Scientist: The target is an MmyB-like transcription regulator ligand binding domain-containing protein from Actinomycetes, possibly just one domain: MPGLRRDEVAMLAGISTDYYVRLEQGRERSLSQSVLDGLATALLLDRTAARHLRMLATGEPADEGEPDPSRLSAVRVLLGALTVPALLVNRRLDVVAANTFGTRLHAGLQHRENYARMVFLSPGAREFFTEWPELAECVVASLRAATGTPGLADLVGELAVASAEFSTAWARHGLYEKALDHKLLRHPVAGSLTFDQHVLELPRTGGHRIWAYYPADEATSAALGRLAGYADHS

The starting minibinder has 82 residues: PSPRERRDQKLMRLFRQAAASFLRKIRGAESVEEADELFAYFVELYLYVRDELADEDVIREADEYYEEVERAYEERRRELMQ

Predicted starting complex, target first:
Amino acid sequence: MPGLRRDEVAMLAGISTDYYVRLEQGRERSLSQSVLDGLATALLLDRTAARHLRMLATGEPADEGEPDPSRLSAVRVLLGALTVPALLVNRRLDVVAANTFGTRLHAGLQHRENYARMVFLSPGAREFFTEWPELAECVVASLRAATGTPGLADLVGELAVASAEFSTAWARHGLYEKALDHKLLRHPVAGSLTFDQHVLELPRTGGHRIWAYYPADEATSAALGRLAGYADHS
Amino acid sequence: PSPRERRDQKLMRLFRQAAASFLRKIRGAESVEEADELFAYFVELYLYVRDELADEDVIREADEYYEEVERAYEERRRELMQ
């Protein structure tokens, strides 16, 4: 079972490692209710708790790794049930999943599999993202915060070669912190859109986040209704 | 509010919206099979959300939404079996 060793299970269950080994081997026939409750708890512990326990036991930071497939399944169910645009984004800003509204919102841009590529490399990005300079700085800061993530250096190198604006922003240290709580967009079909962007970090997923775009005004709510109807005919 | 409280509130905001969506879909289900499938997806989501929440009052709110969707599912299933 990934995440927990025998000594870790035993410690969480409040029993000795030797006792736990005997249980696994079938050498112990009776379990107290307390031991049974402790084992049930230990076996139900999530990946985050198991990661922290392993770190305590070994003294090394746990690798956050890729999320458990069953957790991603539940997150995809969540996205599909939302009636606002929503994306699932990892630390490299890859767009791992999107609901229908999220896909339709960004459909006019290229490089939609990665938000940094979308912002810096997609033709028309500066017209679509009306606060492009502020967004660009936030994207760079996010990538700087992800330093050490596998694959990030390759992405940064690609962006630096392809975009002078990226190179310049990257060199400025990425300490510039600007909260873009509002997203002002100019959509080719839906027109001007204003969203309050909510970011929910998902524990035990290696830094995956849900980006949900709530309409900030009635005009944007109405425009989303038109976008949904438009996409049905496309 | 603490970072944990803020995270719980963000997740619950999404869960409330999802629960409302599932209520509508379940009440409009056209077959027992469709209702069963919708409810199975909702249970998967609820179990995930419940496991992620830390605040007991917020967990209780999530449980209340679950009970509401479950009642709607049971009622719709009965209607469809008539």

Where does it sit?

Colleague: All structures and binding outcomes here are computed, not measured. Binder helix 1 covers a largely hydrophobic patch including target L78, L82, L200, I210 and Y214. Helix 2 follows the target helix bearing R71, A74 and V77, and reaches the loop residue R204.

Scientist: What does E70K do?

Colleague: Binder E70, on helix 3, has no lasting contact with the target. The design comes out far ahead in the prediction and becomes the parent, the base for further changes. The binder repositions, but K70 makes no steady contact either, so contacts don't explain the gain.

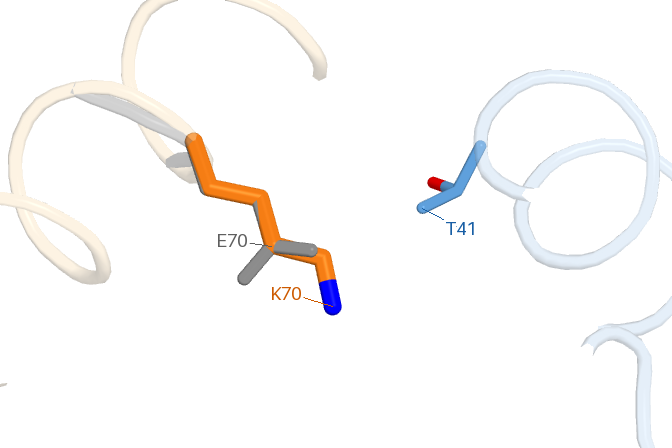
E70K with target T41, showing the old side chain in gray, the new in orange and target residues in blue. Dashes in these pictures mark polar contacts in a single prediction; the text goes by what most predictions agree on, which may be fewer bonds.

Scientist: And R13F, on helix 1?

Colleague: Binder R13 rests against target Y214. The calculation strongly disfavors the change, so arginine stays. No reliable pose emerges, leaving the cause unclear.

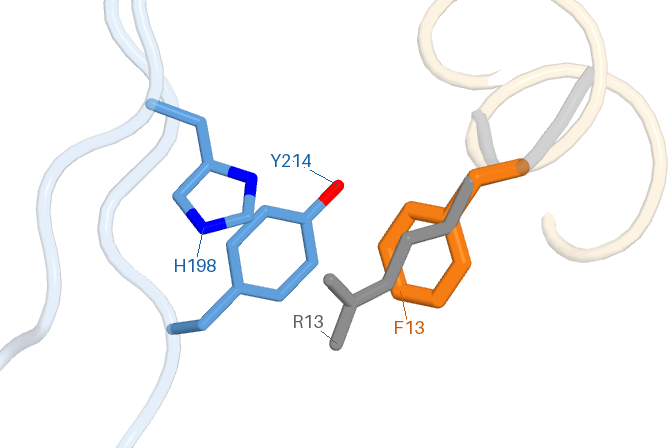
R13F overlaid on the parent's pose, with target H198 and Y214.

Scientist: What about Y41D, on helix 2?

Colleague: Binder Y41 lies against target V77. This design is predicted to bind more tightly, making E70K+Y41D the parent. Aspartate still touches V77, while binder R13 and Q17 gain hydrogen bonds to target H198 and Y214, respectively. The smaller residue may let helix 1 settle better.

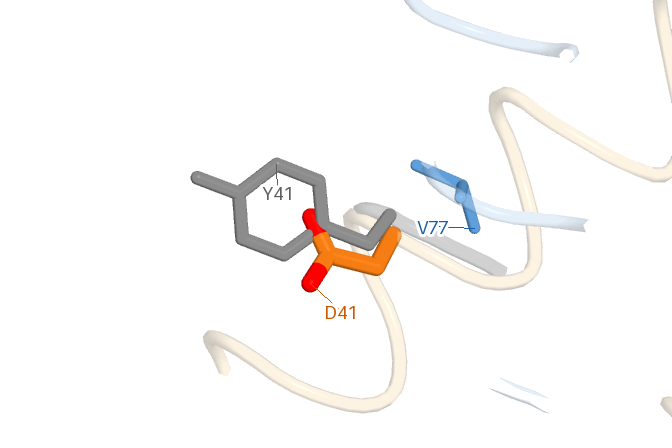
Y41D with target V77.

Scientist: How does L14W fare?

Colleague: Binder L14 nestles among target L78, L82 and I210. Tryptophan is predicted to destabilize the complex greatly. It additionally reaches target H198, L200 and A212, and binder D51 gains salt bridges to target R71 and R204. But the binder moves, its L11 leaving target L200 and its R13 leaving target Y214. The ring is probably too bulky: more contacts need not mean a better fit.

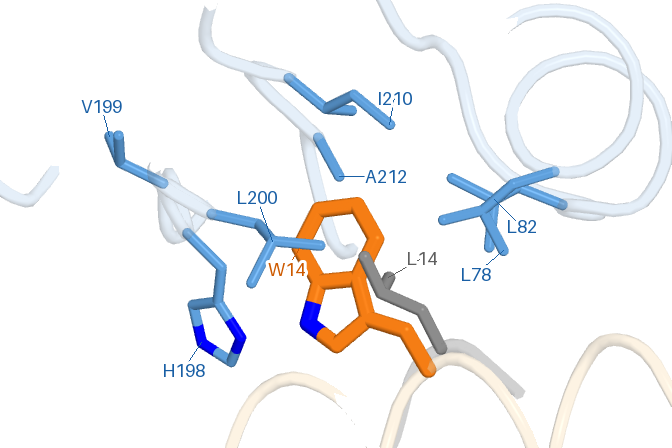
L14W amid target L78, L82, H198, L200, I210 and A212.

Scientist: What happens with Q17A?

Colleague: Binder Q17, on helix 1, touches target L82 and Y214, hydrogen bonding to the latter. Predicted binding is about unchanged, and the parent stays. Alanine only grazes target A81 and L82, and binder R13 loses its bond to target H198. These hydrogen bonds apparently add little, perhaps because water competes for them.

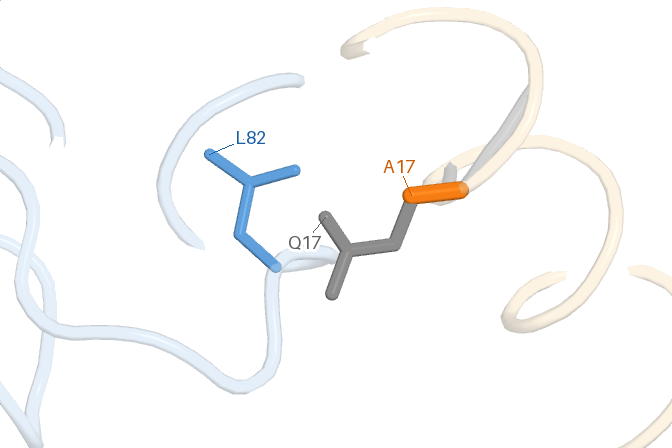
Q17A with target L82.

Scientist: And S21F, a turn along?

Colleague: Binder S21 touches target A81 and hydrogen bonds to its backbone. The design comes out level in the prediction, so serine remains. Phenylalanine lies against A81 without the bond, possibly trading it for nonpolar contact.

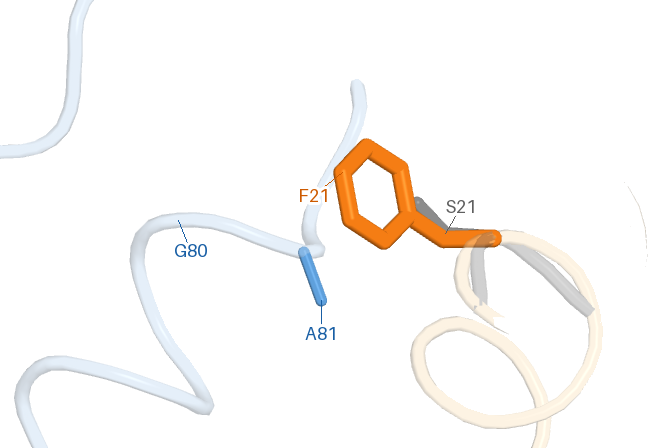
S21F with target G80 and A81.

Scientist: What does reversing a charge with E44K do?

Colleague: Binder E44, on helix 2, touches target S73 and A74 and hydrogen bonds to S73. The change is computed to be neutral and isn't kept. Lysine makes the same contacts in a shifted pose, and binder D51 gains a salt bridge to target R204. A serine hydroxyl can donate or accept hydrogen bonds, which may explain why either charge fits.

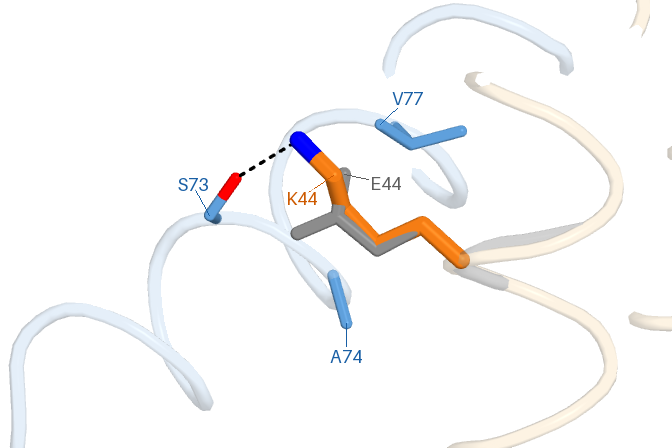
E44K with target S73, A74 and V77.

Scientist: And E44Y?

Colleague: Tyrosine replaces that same glutamate beside target S73 and A74. The design is predicted to bind far more weakly. The ring scarcely reaches A74, the binder shifts, and its D41 loses target V77. A rigid aromatic group may not fit where flexible chains do.

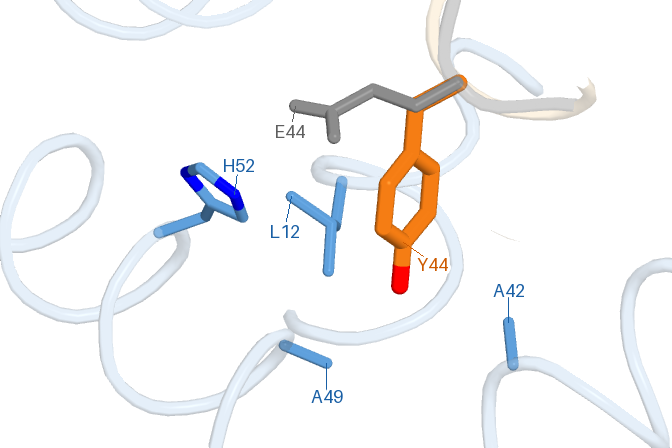
E44Y with target L12, A42, A49 and H52.

Scientist: How about Y48D?

Colleague: Binder Y48, on helix 2, lies across target R71, A74 and V75. The change is computed to be highly unfavorable. There is no dependable pose to inspect, but a short, charged side chain probably cannot replace the ring's broad packing.

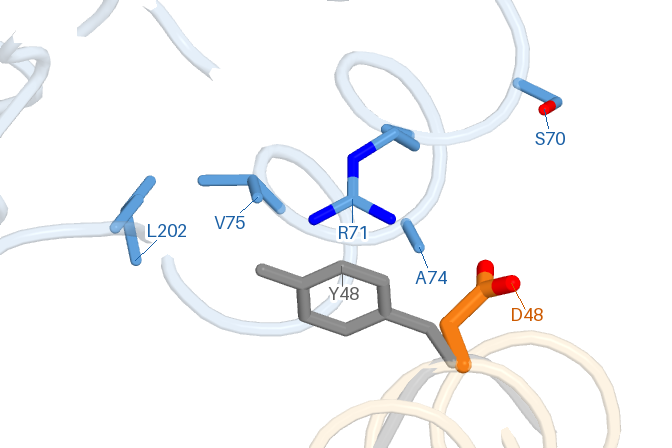
Y48D overlaid on the parent's pose, with target R71, A74 and V75.

Scientist: What if D41E lengthens the aspartate?

Colleague: Binder D41 contacts target V77. The calculation has no clear preference, so aspartate stays. The pose adjusts and glutamate merely brushes V77, suggesting that this contact matters little.

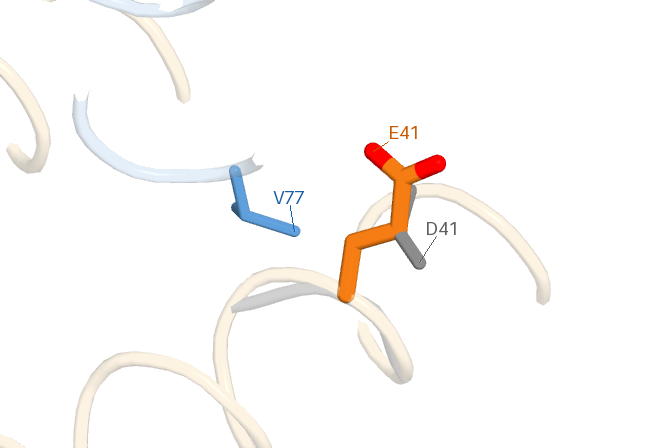
D41E with target V77.

Scientist: And Y48S?

Colleague: This removes the ring covering target R71, A74 and V75. The design falls far behind in the prediction. No trustworthy pose results. Since serine is uncharged, lost packing looks like the problem it shares with aspartate.

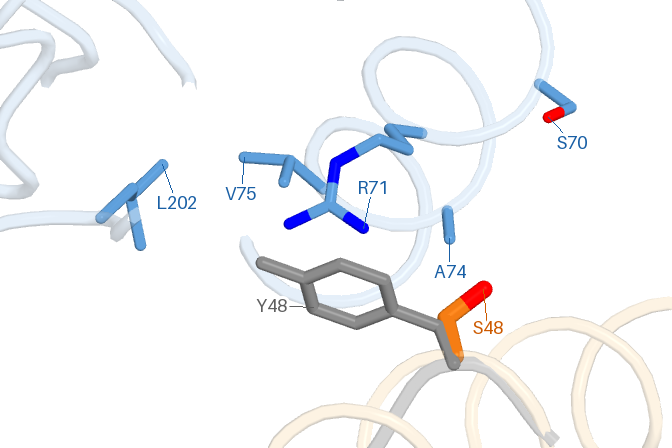
Y48S overlaid on the parent's pose, with target R71, A74 and V75.

Scientist: What does E52K do?

Colleague: Binder E52, on helix 2, forms salt bridges with target R71 and R204. Lysine is heavily disfavored by the calculation. The binder cannot be placed with confidence, plausibly because attraction to both arginines turns into repulsion.

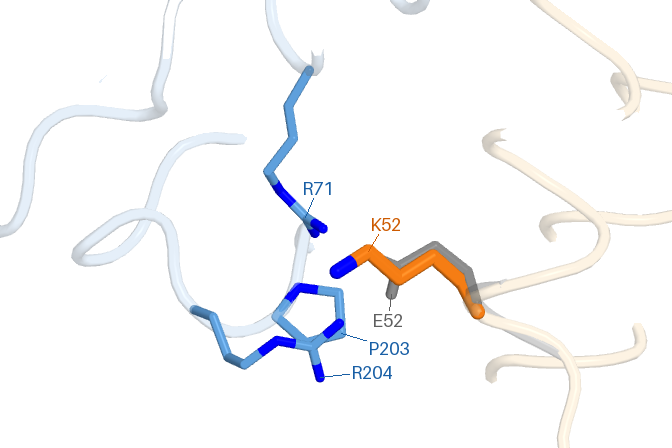
E52K overlaid on the parent's pose, with target R71, P203 and R204.

Scientist: What about R13F on the present parent?

Colleague: Here binder R13 touches target Y214 and hydrogen bonds to target H198. The change is predicted to stabilize the complex, and E70K+Y41D+R13F becomes the parent. In a shifted pose, phenylalanine packs against both target rings, a reasonable setting for an aromatic group. Only Y41D separates this from the earlier R13F design, so the benefit may depend on how that change seats the binder.

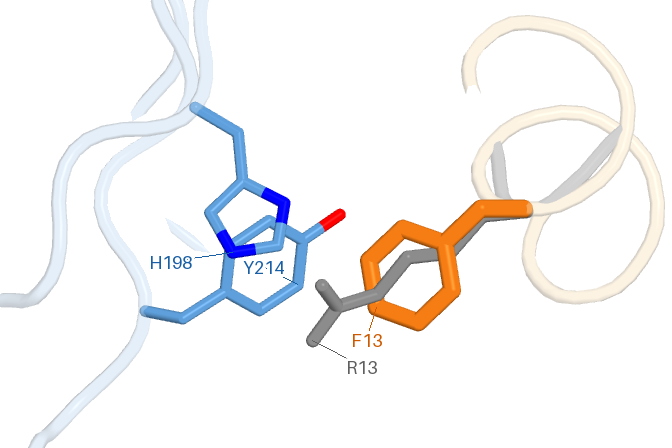
R13F with target H198 and Y214.

Scientist: And E44L?

Colleague: Binder E44 still touches target S73 and A74, with its hydrogen bond to S73. Predicted binding holds steady, and glutamate stays. The binder shifts, and leucine touches both residues without the bond, which therefore seems dispensable.

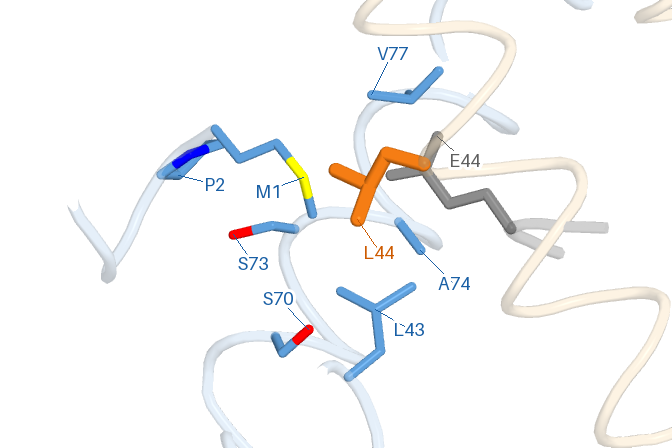
E44L with target residues including S70, S73, A74 and V77.

Scientist: How does Y48T compare?

Colleague: The parent's tyrosine spans target R71, A74 and V75. Threonine comes out behind in the prediction. It keeps only A74, and the binder moves. Despite new contacts, such as binder L11 with target L202, binder R7, K10 and L14 lose their holds on target P203, V199 and I210, respectively. Again, a small residue seems unable to replace the ring.

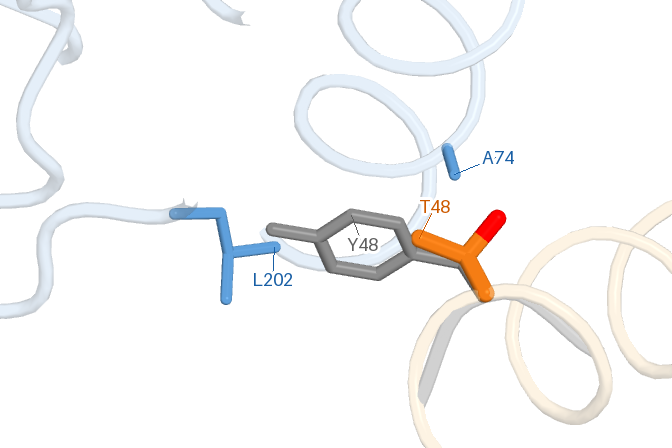
Y48T with target A74 and L202.

Scientist: And E52K, with binder F13 present?

Colleague: Binder E52 still pairs with target R71 and R204. The design is predicted to bind more weakly. Lysine touches target P203 and hydrogen bonds to its backbone, while binder K10 picks up target L200 in the altered pose. However, the salt bridges are gone and the new positive charge sits near R204, which probably outweighs those gains.

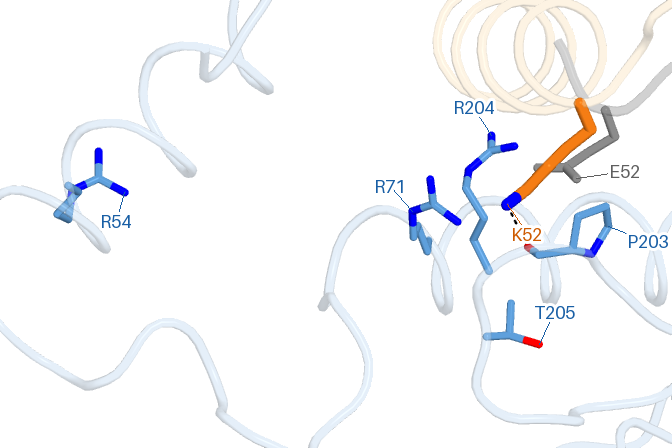
E52K with target residues including R71, P203 and R204.

Scientist: Which design is best overall?

Colleague: E70K+Y41D+R13F, which is far ahead of the start in the prediction and has a confidently modelled interface: PSPRERRDQKLMFLFRQAAASFLRKIRGAESVEEADELFADFVELYLYVRDELADEDVIREADEYYEEVKRAYEERRRELMQ

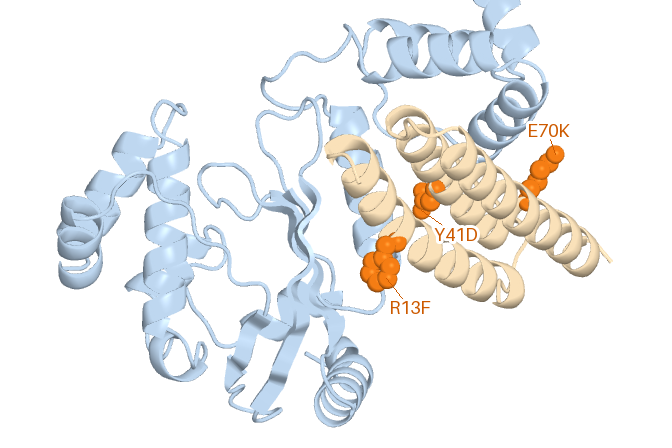
The final complex, with the target pale blue, the binder pale orange and the E70K, Y41D and R13F side chains as orange spheres.

Scientist: What does this target want from a binder?

Colleague: On binder helix 1, the predictions favor leucine at 14, against target L78, L82 and I210. They favor phenylalanine at 13, against target H198 and Y214, with aspartate at binder position 41 but not tyrosine. On helix 2, they favor tyrosine at 48, across target R71, A74 and V75, and glutamate at 52, paired with target R71 and R204. Binder K70 is also favored, though its role is unexplained.

Binder positions 17 and 21 tolerate the changes tried, and 44 accepts glutamate, lysine or leucine. The predictions argue against tryptophan at 14, tyrosine at 44, small polar residues at 48 and a positive charge at 52.